# Substitutions in a nanobody designed against phenol hydroxylase

The target was phenol hydroxylase from Pseudomonadota.

Target sequence: MTMLKTLAPYEFKSRDAVENYKGRQLLYVNWERHRMFSRPFVLALPPETPFSVIIDQYMTECFSYHPDWKQIDWNTVVWQNGNTPFTPDRNKSLKENGIGHKDLIRFRTPGLDGIAGTGY

Starting nanobody, numbered sequentially along the chain: EVQLLESGGGLVQPGGSLRLSCAASGFTRNTRLEYWVRQAPGKGPEWVSTILGKNGKTYYADSVKGRFTISRDNSKNTLYLQMNSLRAEDTAVYYCAKEEGLSPFLSDYYRGQGTLVTVSS

In silico complex, binder last:
Amino acid sequence: MTMLKTLAPYEFKSRDAVENYKGRQLLYVNWERHRMFSRPFVLALPPETPFSVIIDQYMTECFSYHPDWKQIDWNTVVWQNGNTPFTPDRNKSLKENGIGHKDLIRFRTPGLDGIAGTGY
Amino acid sequence: EVQLLESGGGLVQPGGSLRLSCAASGFTRNTRLEYWVRQAPGKGPEWVSTILGKNGKTYYADSVKGRFTISRDNSKNTLYLQMNSLRAEDTAVYYCAKEEGLSPFLSDYYRGQGTLVTVSS
């Protein structure tokens, strides 16, 4: 079985320039079943960035115009790093949560599945 | 371009207090967040506290919650960290940092040179 490396072009070449910028790492974030957001958002952040700020600042900036955002019960959110379930500690940094360069964080909000449940 | 200068560090006994200041110069109009990071000898950077530019909401690492207070004086363009009930494990070089930009995709991060806090008997 051949490991897939075909998605490198979709990491946006400008990310290499950002990676050279004061020790930042790339973080991809996807809100599952919300296809209004057609691609994972890409963030370039210091590894010491706390996960609470990821949610309250960066994810809010990216996703909050969707009507489901204000209804999220964060205690029920299901998180994955790639295909591996994990439970982020909001008071710990990306590094302390084991989130590495170019990781994809996926989150699913049970019961909130897009506009009228359509996956959008 | 932003330059950050920390001050207020020094030697203090356990249980004591210090107030760190971070004066910013050359600032832009789009401060997104400001924060403190510390680095103890031989360790990597540890996040301490953040204040958001948009709404002023504050966040603290568990290790400092209830003892440290982050604040900002916009008239002086200065970020503060009030540190109370200091412990030996708070010994570190403290850096202030600032995210400036229109969005996370067009942001720059700035960090000062640091100020040393030593908590010792």

All structures and binding effects described here were computed, not measured.

## R32S

R32S, in the binder's CDR1, was predicted to weaken binding greatly. R32 had formed a salt bridge with target E61, and the serine mutant could not be placed reliably on the target. A short, neutral side chain presumably offered neither the reach nor the charge to pair with that glutamate.

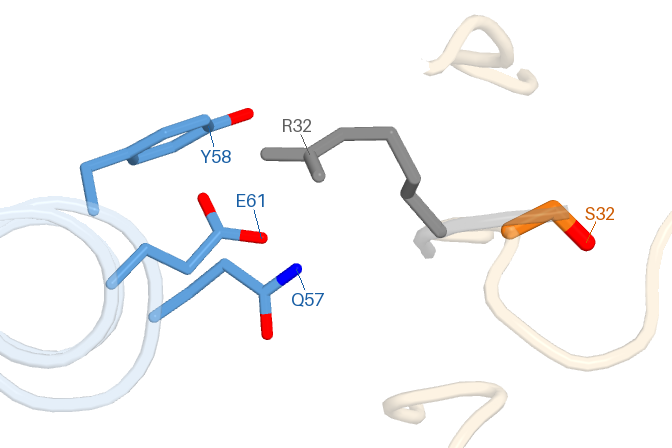
R32S overlaid on the incumbent's pose near target Q57, Y58 and E61, with the old side chain gray, the new one orange and target residues blue. The close-ups each come from a single predicted structure, whose polar contacts are dashed; the discussion ignores those that don't recur across predictions.

## Y59I

The calculation strongly disfavored Y59I in CDR2. The tyrosine had rested against target S52, V53 and D56, on a helix, and hydrogen-bonded to D56. With isoleucine the binding mode became uncertain, suggesting that hydrophobicity alone could not replace a broad ring with a polar tip.

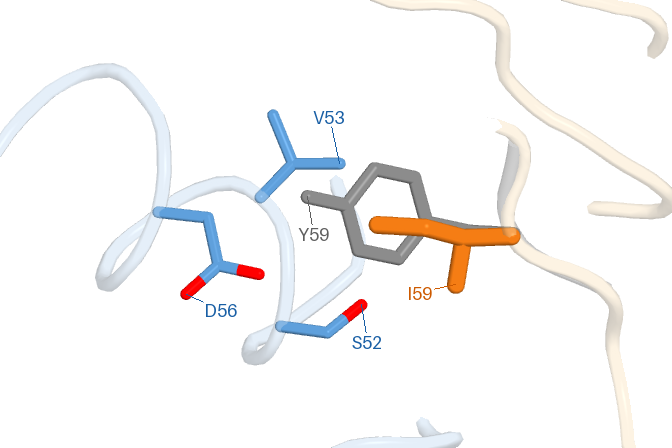
Y59I overlaid on the incumbent's pose, with target S52, V53 and D56.

## L52T

The CDR2 mutant L52T was predicted to bind far worse. Binder L52 had lain against target Q57, and no dependable complex emerged with threonine. The shorter, more polar side chain may have covered this part of the helix poorly.

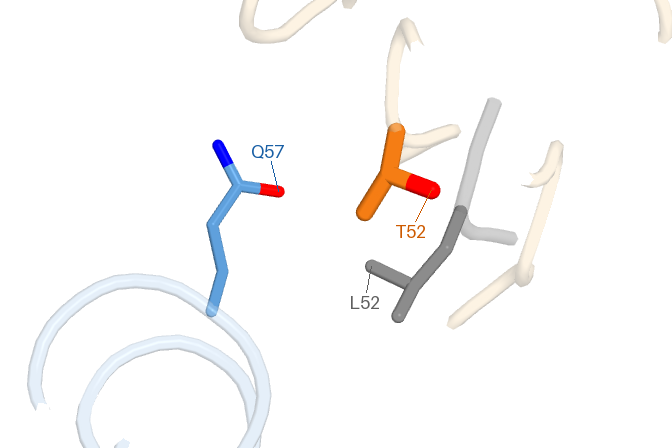
L52T beside target Q57.

## R32L

Predicted affinity was much lower for R32L in CDR1. Leucine could not reproduce the arginine's salt bridge to target E61, and the mutant had no well-defined position on the target. Together with R32S, this suggested that aliphatic bulk was no replacement for a long, positively charged side chain.

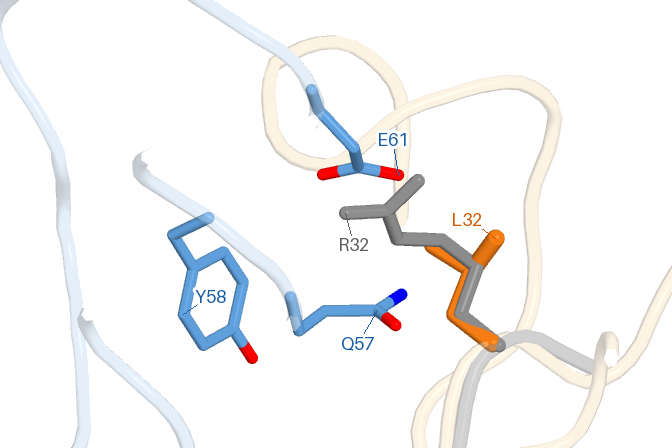
R32L overlaid on the incumbent's pose, with target Q57, Y58 and E61.

## F105Y

F105Y, in CDR3, was predicted to be harmful, though less so than the preceding substitutions. The phenylalanine had contacted F41 and V42 on a target strand, whereas the mutant's placement was unresolved. A hydroxyl at the end of the rigid ring may have been difficult to accommodate there.

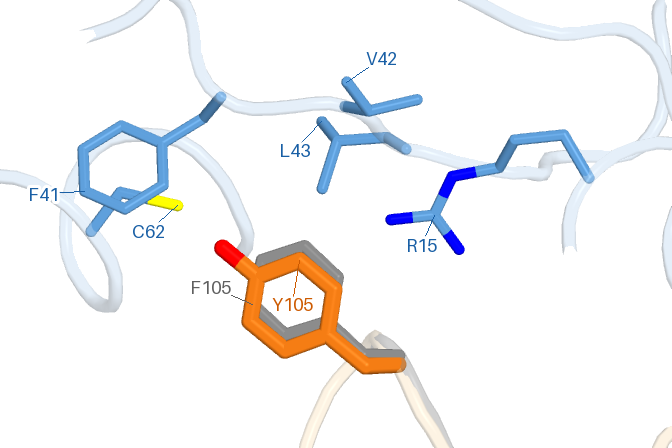
F105Y overlaid on the incumbent's pose, with target F41, V42 and L43.

## F105Q

F105Q left predicted affinity essentially unchanged. The binder shifted, and ring packing against target F41 and V42 gave way to a hydrogen bond from the glutamine to the V42 backbone. The flexible amide apparently compensated for the lost packing. With no clear gain, the starting design remained the incumbent.

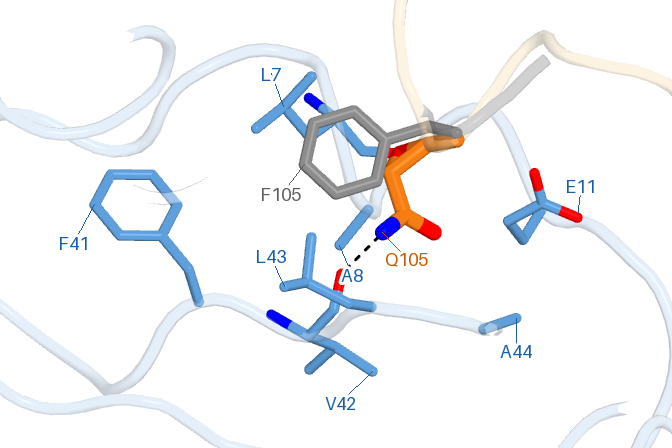
F105Q near target F41, V42, L43 and A44.

## Y109W

Y109W, in CDR3, was predicted to strengthen binding and became the incumbent. The tyrosine had packed against target R24 and P46 and hydrogen-bonded to target Y58. Tryptophan gave up that bond but kept the packing and also reached target L45, suggesting that nonpolar coverage mattered more here than the hydroxyl. Elsewhere, binder Y35 gained packing and a hydrogen bond with target E48, while binder F105 lost contact with target V42, so the benefit may not have been wholly local.

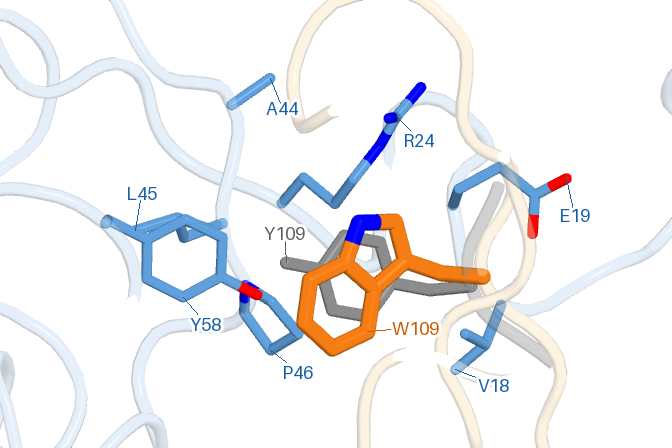
Y109W near target R24, L45, P46 and Y58, with the earlier binder overlaid on the mutant's pose.

## E99D

E99D, in CDR3, was strongly disfavored relative to the Y109W incumbent. E99 had both leaned on and hydrogen-bonded to target Y58, but the calculation found no trustworthy arrangement with aspartate. Because the charge was preserved, the likely cause was the loss of a methylene group needed to position the carboxylate.

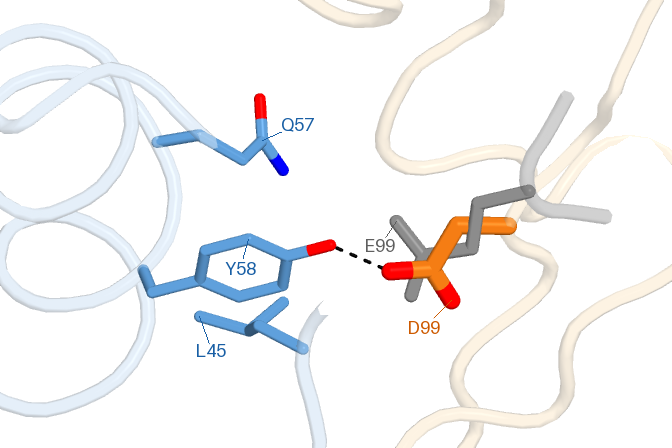
E99D with target L45, Q57 and Y58.

## L52Y

A large drop in predicted affinity followed L52Y in CDR2. In the incumbent, the leucine sat against target V53 and Q57; with tyrosine, the geometry of the complex was in doubt. The ring may have crowded the helix. Taken with L52T, this pointed to a preference for a medium-sized aliphatic side chain.

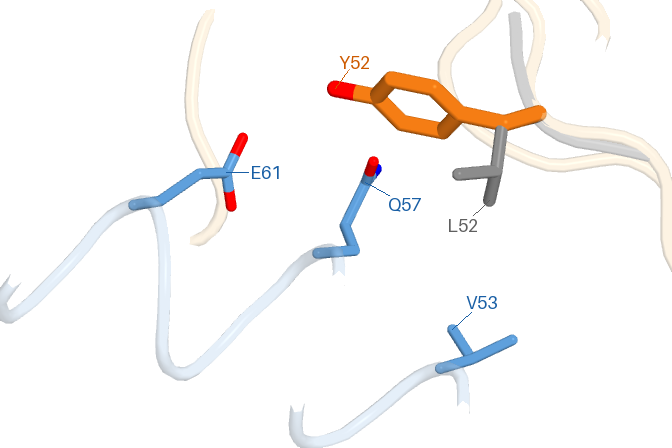
L52Y overlaid on the incumbent's pose, with target V53, Q57 and E61.

## Y110V

The CDR3 substitution Y110V was predicted to be very harmful. Y110 had made no persistent contact with the target, yet the valine mutant could not be positioned with any certainty. Direct contacts did not explain this result, although the aromatic ring may have supported the shape of CDR3.

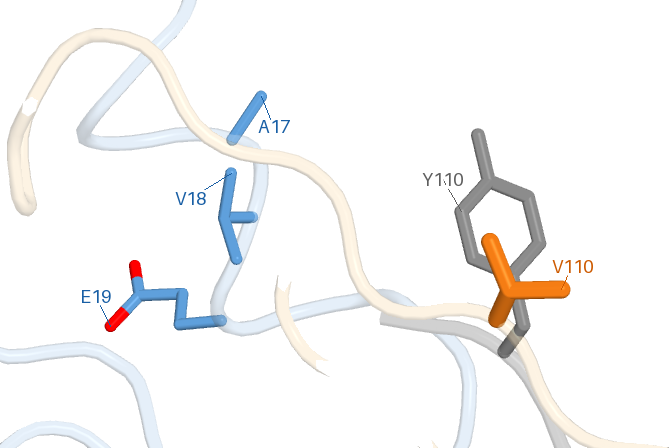
Y110V with target A17, V18 and E19.

## Y110W

The calculation favored Y110W, making Y109W/Y110W the incumbent. Like tyrosine, tryptophan had no lasting contact with the target at this position. The binder did shift, however, bringing its F105 against target L43 and its D108 against target R15. An indirect effect of a large aromatic residue on the loop would fit both this result and that of Y110V.

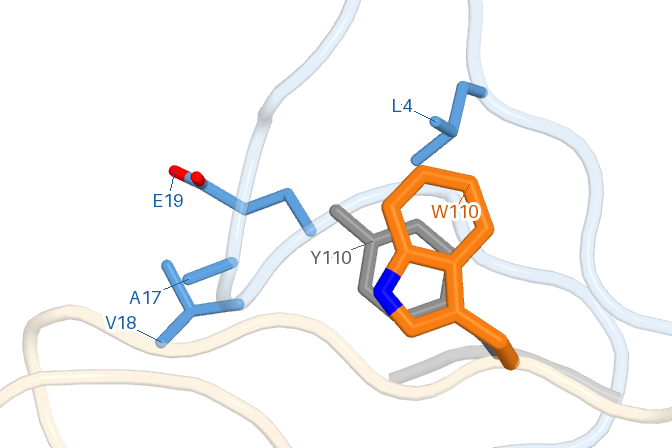
Y110W with target L4, A17, V18 and E19.

## Y35W

With Y35W in CDR1, the binder was predicted to bind much worse than the Y109W/Y110W incumbent. In that design Y35 only grazed target P46, and the mutant yielded no convincing complex. So slight a contact did not account for the effect; the larger ring may have lacked room.

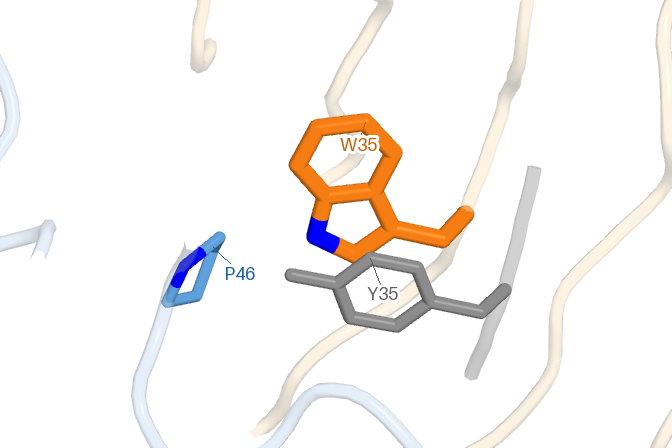
Y35W beside target P46.

## F105A

F105A, in CDR3, was predicted to weaken binding substantially. The phenylalanine had packed against target F41 and L43, whereas alanine held no consistent contact. The binder also moved, separating its L52 from target Q57 and its D108 from target R15. Since glutamine had been tolerated in the starting design, this position seemed to need a side chain that could reach and fit the strand, though not necessarily a ring.

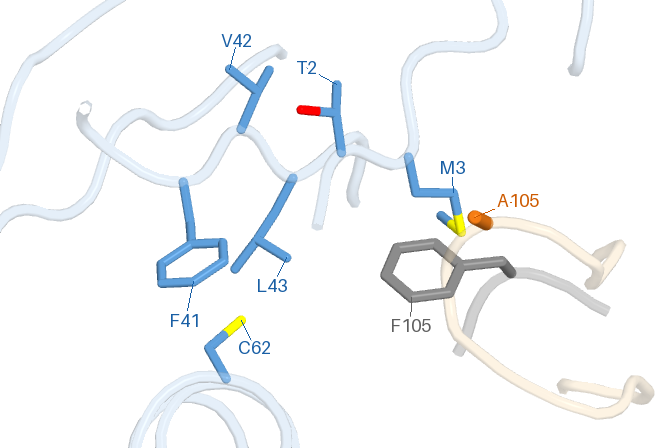
F105A near target F41, V42, L43 and C62.

## R32A

The CDR1 mutant R32A was heavily disfavored by the calculation. In the incumbent, R32 made a backbone hydrogen bond with target Q57 as well as the salt bridge to target E61. Alanine, like serine and leucine, left the binding mode undetermined, consistent with a need for the charge pair.

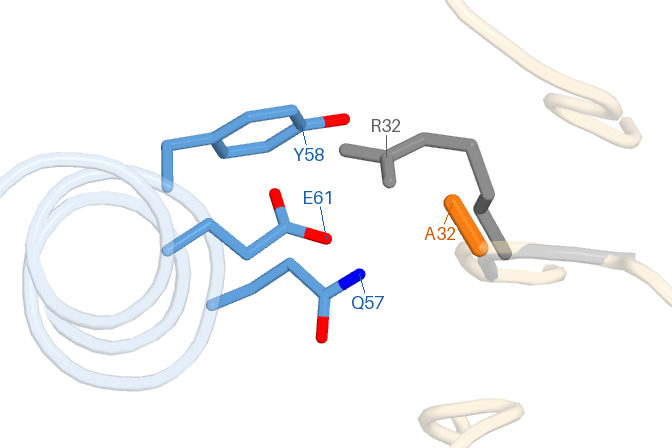
R32A overlaid on the incumbent's pose, with target Q57, Y58 and E61.

## W109F

Predicted affinity was higher with W109F in CDR3, and the substitution was kept. In the Y109W/Y110W incumbent, W109 touched target R24 and P46 but no longer L45. Phenylalanine regained L45 while retaining R24 and P46. The binder shifted as well, its P104 losing contact with target L43 and its D108 with target R15. A compact, nonpolar ring apparently suited this patch better, at least with binder W110 present.

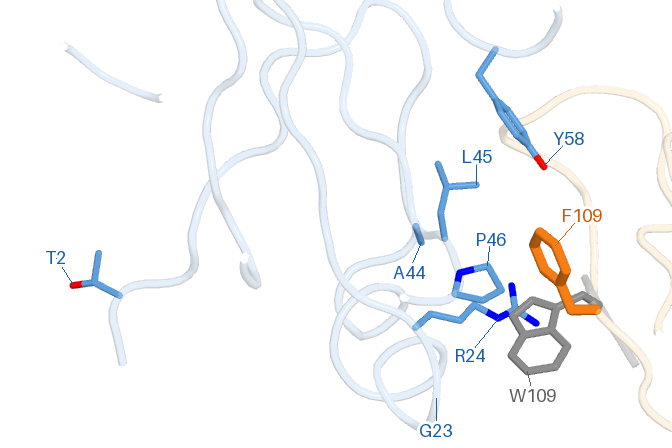
W109F near target R24, L45, P46 and Y58.

## Y109F/Y110W and the target's preferences

The best design overall carried Y109F/Y110W and was predicted to bind far better than the starting nanobody, with a confidently modelled interface.

Final sequence: EVQLLESGGGLVQPGGSLRLSCAASGFTRNTRLEYWVRQAPGKGPEWVSTILGKNGKTYYADSVKGRFTISRDNSKNTLYLQMNSLRAEDTAVYYCAKEEGLSPFLSDFWRGQGTLVTVSS

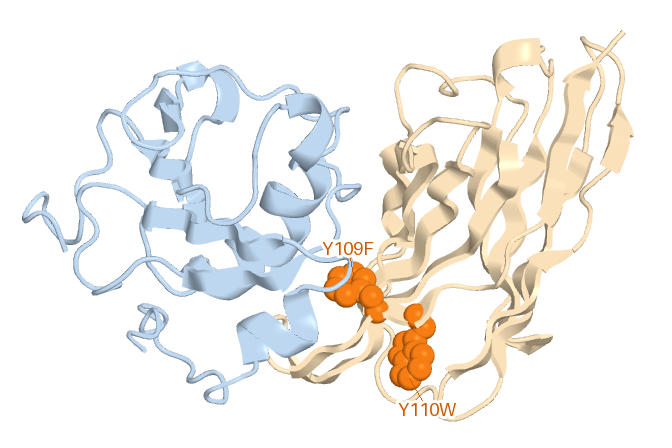
The whole final complex, with the target pale blue, the binder pale orange and the Y109F/Y110W side chains as orange spheres.

Along the target's helical surface, the predictions favored keeping the binder's original residues: the long, cationic R32 against target E61, the medium aliphatic L52 against target V53 and Q57, the hydrogen-bonding aromatic Y59 against target D56, and the full reach of E99 toward target Y58. Binder L33, V37, W47, T50, K57 and P104 also contributed contacts but were not varied. Nor were binder E46 and D62, which lay near the like charges of target E96 and D89, respectively.

In CDR3, the predictions favored a nonpolar ring at position 109, with phenylalanine covering target R24, L45 and P46, and a large aromatic at 110, where tryptophan probably acted indirectly. Position 105 was best served by a side chain that engaged the target strand at F41 to L43, through either phenylalanine packing or a glutamine hydrogen bond. The calculations argued against removing the binder's charge at 32, shortening 99, replacing the rings at 59, 105 or 110 with smaller aliphatic groups, enlarging 35, adding a hydroxyl to F105, and exchanging L52 for a smaller polar or bulkier aromatic residue.